A lysine stands among the aromatic side chains of this site on a galectin from Bacillaceae, offering a positive charge on a largely hydrophobic sheet.

Target sequence: MNERLQLWRLKKLVRKDQGYIKWGLGIDTPFFFSSKFAIENKSITITGSQITHNHSWPIKYSIVKMSNLGTSIQYFDSIIFYGDHAEGEFVHTFSIPSDTGYQLEVFNYFKYHSTGKIRILQTYE

Starting minibinder, 65 residues: MTKLQEMKEKVRERIKQAKTPEEFIEAFDMFFDFVKEQGEVDLKELMESLFDLLRVTAERMEELQ

Here is the predicted structure of the unmutated complex.
């Protein structure tokens, strides 16, 4: 099973699409937070691409939720992708309870500049 | 001292002794695993801790070159 076929299956199931979110992380900006989104069917899928300084460089993608006042944060699940993912998009599905107010956090472990784009996809039955 | 600060200091010391990229990643994963186990954590405290750990990582990487 390749990423292209998996993406096609996701497009058949997806009812909401928020477009691509671009991120760039480096020496002074190690994290990025998306806008808030809901998880409606106990799962959420991310798909995207990234270009790192080093082909083995880790970028961490986490589903988080901040408190109403934005003073606290909770981590739910995470995935790490290493190196460049530019010839096809990576795809990952998180199993996380349905709720509102989730955000995607992107974290760059080291100071090397990296860029990417992410699409957050709901999955409906 | 908060439990988050205690864990941050523990991870900080592991980073200061790290010699390989894998050891740095393992140290950060130890910190993130702890954060996840805590449920809700103070955002300012978390961000300050992560910036401190990233600073120490950069300093250690320079020592190894």

That lysine, target K60, forms a salt bridge with binder D29. The binder's second and third helices cover target F31, Y75, F107, Y109 and F110, and the loop between them follows target T71 to I73. All structures here, and all gains, losses and ties in binding, are computed estimates rather than measurements. Each design alters the baseline, the best sequence so far, which is initially the starting binder.

## Design 1

F28H+F32M leaves a binder predicted to be weaker. Both helix 2 phenylalanines touch target F107, and neither replacement does: H28 keeps only target Y109, and M32 only target Y75. Poorer coverage of the sheet probably outweighs a new salt bridge between binder E62 and target K111.

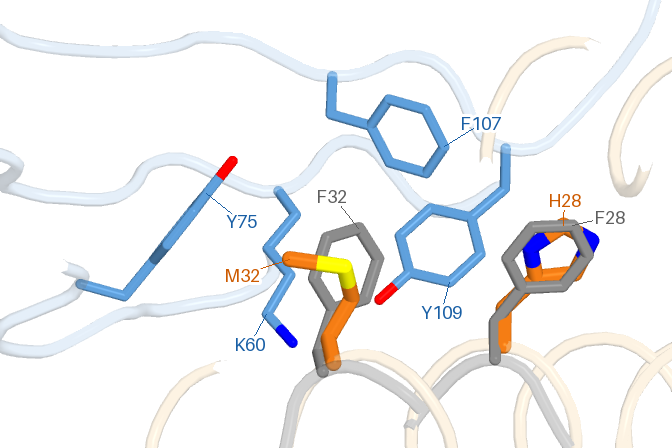
F28H+F32M near target K60, Y75, F107 and Y109, with old side chains gray, new ones orange and target residues blue. Here and below, any dashes link polar atoms that lie close in one sampled model; the text counts only contacts that most of the models share.

## Design 2

With F28L+V41M, the modelled complex seems about as tightly bound. L28 retains target Y109 but loses F107. In the loop, M41 preserves the hydrogen bond to target I73, which needs only backbone atoms. The pair appears tolerated but is not adopted.

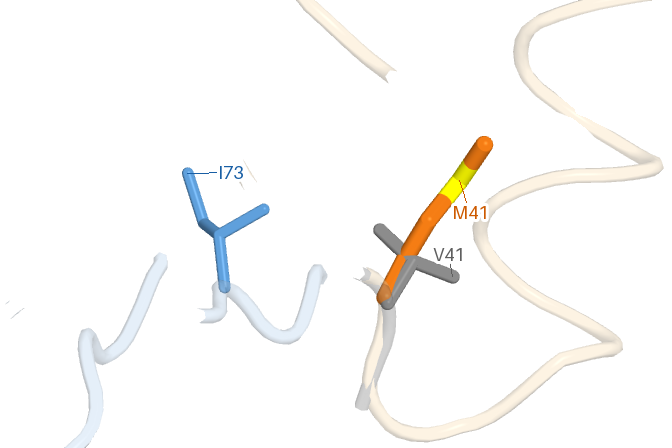
V41M beside target I73.

## Design 3

The predicted effect of D29P+E40K+L46F is a large decrease in binding. P29 gives up the salt bridge to target K60 and the hydrogen bond to target Y109, and proline may also distort helix 2. K40 loses the loop's hydrogen bond to target S72. Broader contact from F46 on helix 3 does not rescue the combination.

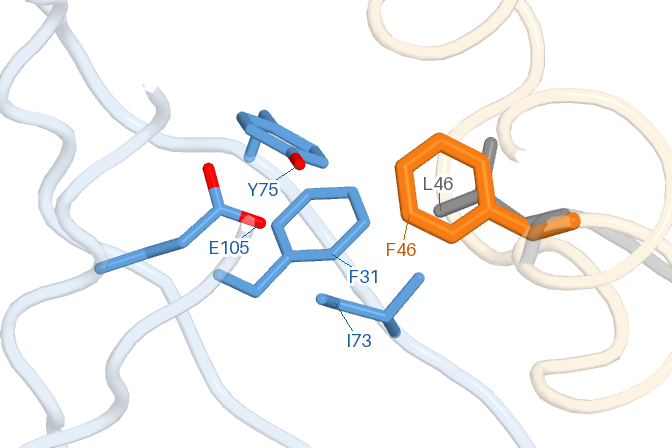
L46F among target F31, I73, Y75 and E105.

## Design 4

F32R+L43Q gives a binder expected to be far weaker. Originally, F32 lies against target K60, Y75 and F107, while L43 nestles by target M66 and I73. The new complex cannot be modelled reliably, so its contacts are unknown. Plausibly, charged and polar groups are costly to bury in these hydrophobic places.

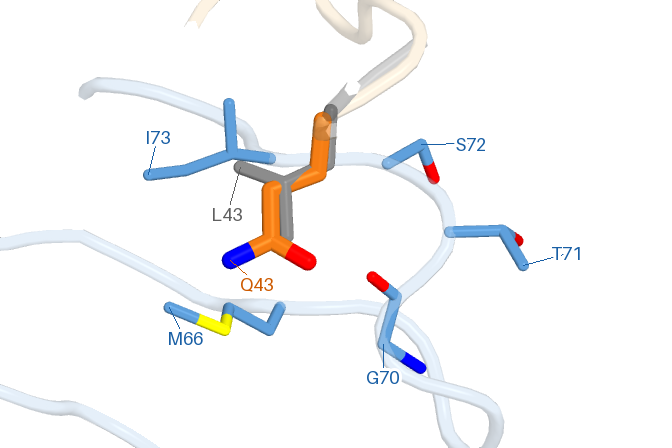
L43Q with target M66, T71, S72 and I73.

## Design 5

With L46F+F51L, the computed complex appears more loosely bound. On helix 3, F46 adds target I73 to its contact with Y75, but the shorter L51 lets go of target P30 and F31. Uncovering that patch may be the cost, although crowding by F46 cannot be excluded.

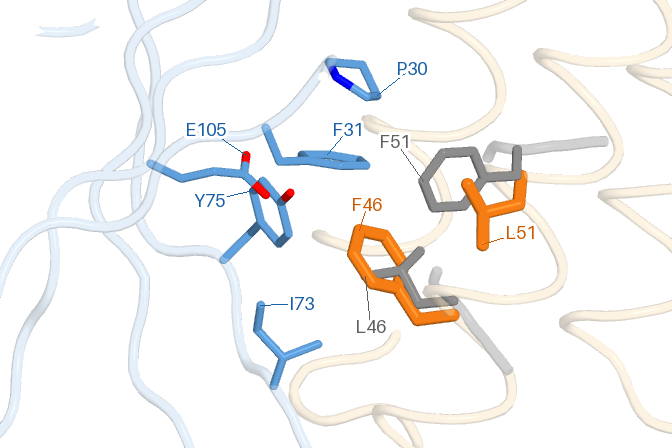
L46F+F51L near target P30, F31, I73 and Y75.

## Design 6

For F28P+G39P+T57S, predicted binding decreases. P28 loses target F107 and puts a helix breaker in helix 2, while S57, lacking threonine's methyl group, loses target F110. Loop position 39 only grazes the target before and after, so any effect there is probably conformational.

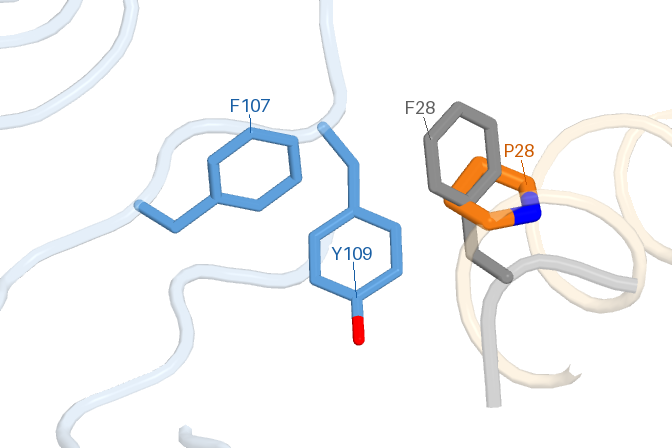
F28P beside target F107 and Y109.

## Design 7

L46F+M61N makes the binder weaker in the prediction. F46 again reaches target I73, but near the end of helix 3, polar N61 loses methionine's contact with target F110. That ring probably favors a hydrophobic partner, though L46F has now appeared in several losing combinations and may share the blame.

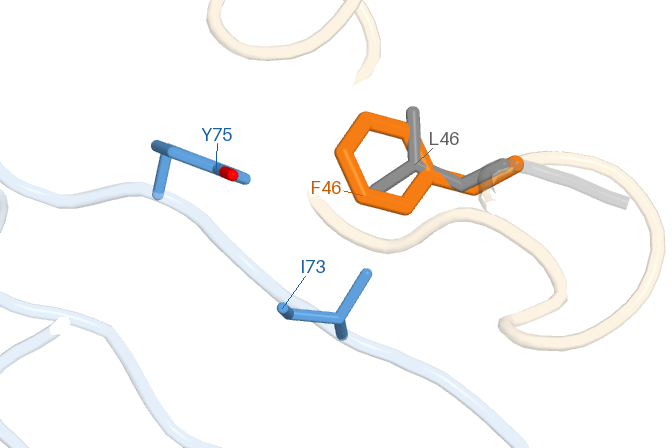
L46F beside target I73 and Y75.

## Design 8

With F28I+D42S, the modelled complex seems more tightly bound, and this becomes the baseline. I28 holds both target F107 and Y109, which histidine, leucine and proline did not. Binder I25 gains target F110, and binder L54 gains target Y109. S42, like the aspartate before it, only brushes target T71 and S72. Compact isoleucine may let its neighbors settle closer, but removing the loop charge could also contribute.

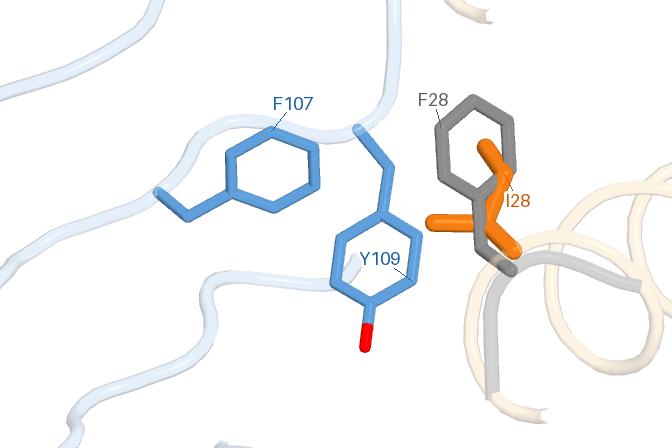
F28I with target F107 and Y109.

## Design 9

The computed result of D29V+K36D is a large drop in binding. V29 cannot form aspartate's bonds to target K60 and Y109. Farther along helix 2, D36 takes over the K60 salt bridge, but binder positions 32 and 36 both lose their side-chain packing against target Y75. Relocating the charge pair seems a poor substitute for the original arrangement.

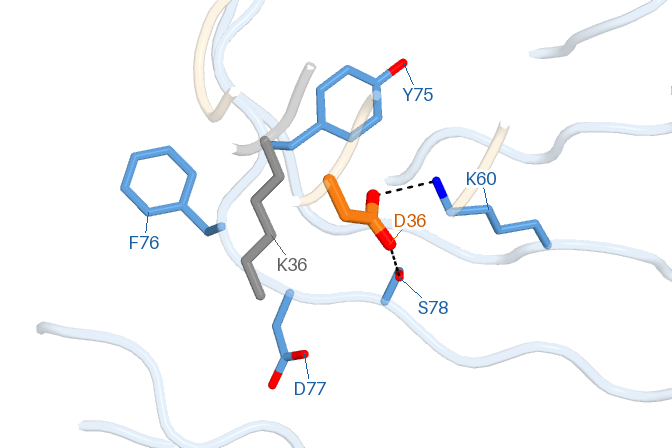
K36D among target K60, Y75, F76, D77 and S78.

## Design 10

I28Y+F51H leaves a much weaker predicted binder. Y28 still touches target F107 and Y109, yet binder I25 loses target Y109 and F110, and binder D29 loses its salt bridge. The bulky tyrosine may displace these neighbors. H51 also parts from target P30, so either change could be responsible.

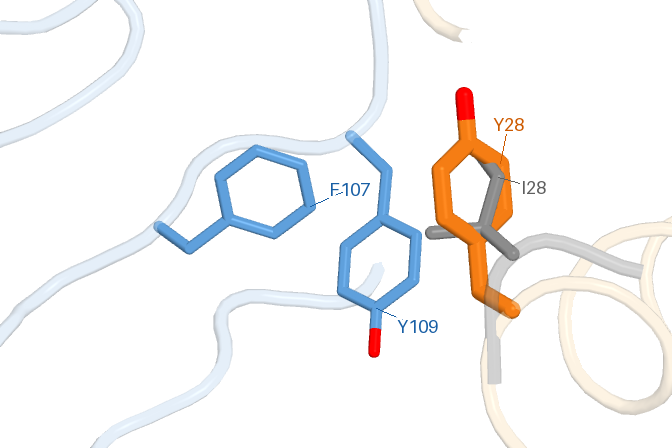
I28Y beside target F107 and Y109.

## Design 11

With I25F+D29W+V35F, the modelled complex looks far more loosely bound. F25 trades target F110 for W57, and F35 loses target Y75. W29 spreads across target P58, K60, I80 and F107 and hydrogen bonds to Y82, but cannot form a salt bridge. Together, these larger rings probably shift helix 2 out of its fit.

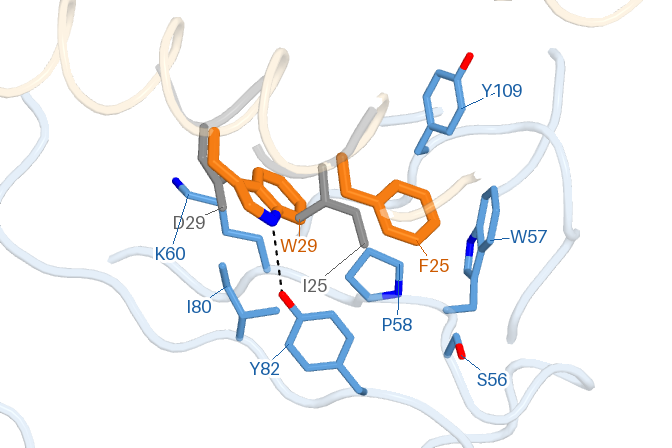
I25F+D29W near target W57, P58, K60, I80, Y82 and Y109.

## Design 12

For V41L+M47N, predicted binding falls sharply. L41 keeps the backbone bond to target I73, as methionine did, whereas N47 on helix 3 largely withdraws from target F31. Losing hydrophobic cover on that ring is the likelier cause, though the contacts hardly explain so large a fall.

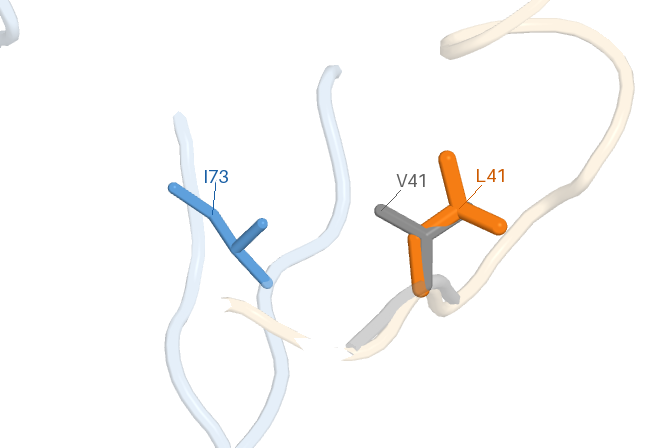
V41L beside target I73.

## Design 13

E40D+L43V yields a binder predicted to be about equally good, and the baseline stays. D40 loses the hydrogen bond to target S72. V43 no longer reaches target M66 but keeps I73 and the backbone bond to T71. The loop apparently tolerates shorter side chains when its backbone pairing survives.

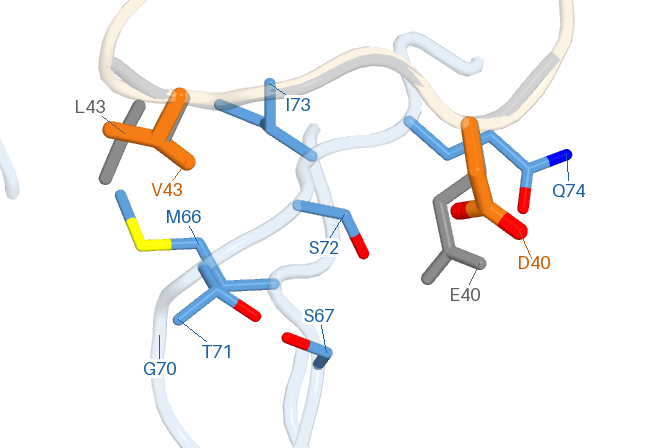
E40D+L43V near target M66, T71, S72, I73 and Q74.

## Design 14

With E40P+F51Y+L54A, the computed complex seems more tightly bound, and all three changes enter the baseline. P40 exchanges the bond to target S72 for contact with Q74 and may stiffen the loop. Y51 covers target F31 as well as P30. A54 keeps only target P30, but binder L46, L50 and A58 gain target I73, F107 and I27, respectively. A smaller residue may let helix 3 sit closer, although no change is tested alone.

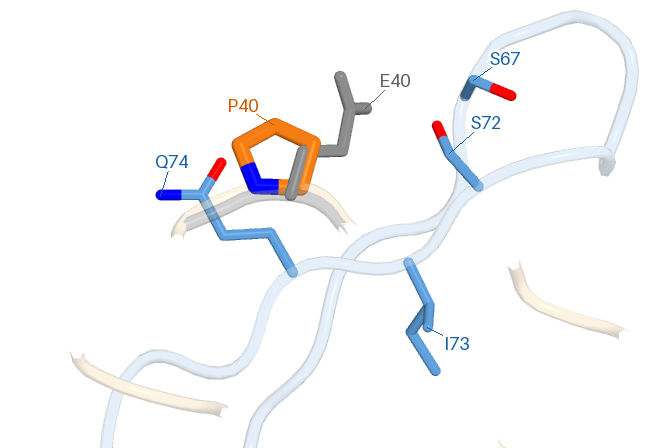
E40P near target S72, I73 and Q74.

## Design 15

The expected effect of I28F+L46A is a decrease in binding. A46 loses target Y75 and scarcely reaches I73, probably leaving a gap. F28 keeps target F107 and Y109, but binder I25 loses target F110, as it did with Y28, again suggesting that a ring here disturbs its neighbors.

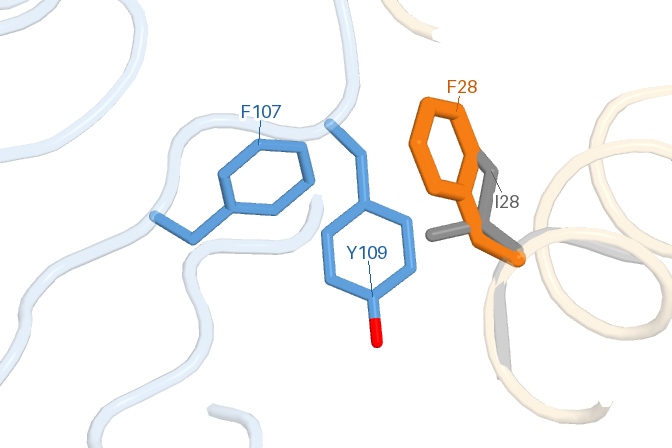
I28F beside target F107 and Y109.

## Design 16

I25L+L50V+E62V leaves a weaker binder in the model. L25 swaps target F110 for W57, V50 swaps target F107 for F110, and V62 loses the salt bridge to target K111. Both altered side-chain shape and the missing charge pair could contribute.

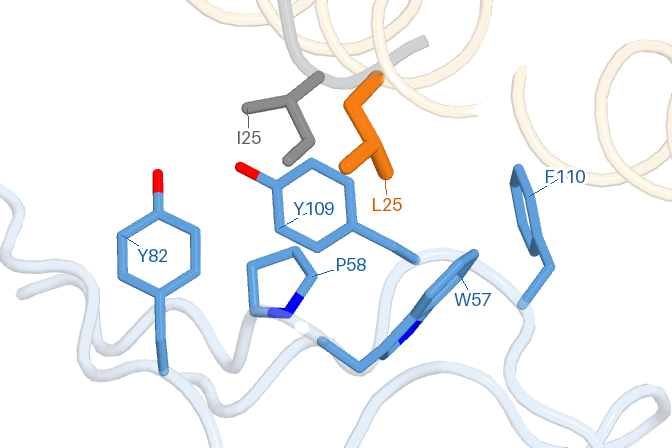
I25L among target W57, P58, Y82, Y109 and F110.

## Design 17

With F32W+L50I, the complex is predicted to be more loosely bound. W32 keeps target Y75 and F107 but exchanges K60 for F31. I50, like valine, leaves target F107 for F110, and binder F24 and L46 again lose target F110 and I73, respectively. The repetition suggests that branching near the backbone fits position 50 poorly.

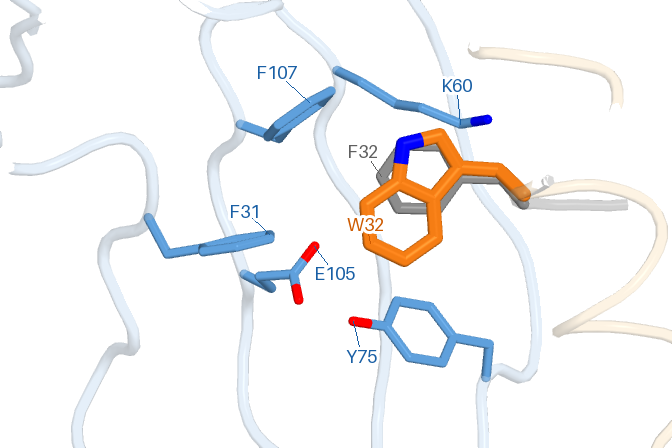
F32W among target F31, K60, Y75 and F107.

## What the target asks of a binder

Design 14 is the best overall. It carries F28I+E40P+D42S+F51Y+L54A and is predicted to bind far better than the starting binder.

Final sequence: MTKLQEMKEKVRERIKQAKTPEEFIEAIDMFFDFVKEQGPVSLKELMESLYDLARVTAERMEELQ

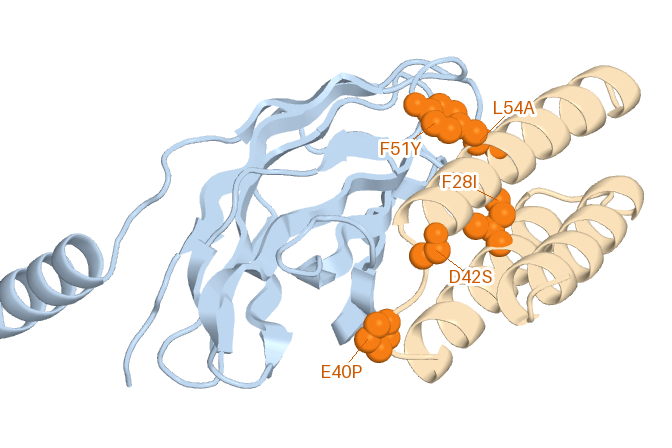
The final complex, with the target pale blue, the binder pale orange and side chains that differ from the start as orange spheres.

The predictions favor a closely fitted hydrophobic face with a well-placed acid. On binder helix 2, this means D29 for target K60 and Y109, F32 across target Y75 and F107, and isoleucines at 25 and 28. The binder loop pairs with the target backbone through positions 41 and 43, accepts P40 and S42, and tolerates leucine or valine at 43.

On helix 3, the predictions favor leucines at 46 and 50, M47 and an aromatic residue at 51 over target F31, and a small residue at 54. Binder T57 and M61 cover target F110, and binder E62 meets target K111.

The changes to avoid are removing the acid at 29, putting proline within helix 2, making the hydrophobic contacts polar, and adding rings where smaller side chains already fit. Because every design combines changes, these preferences for individual positions remain inferences.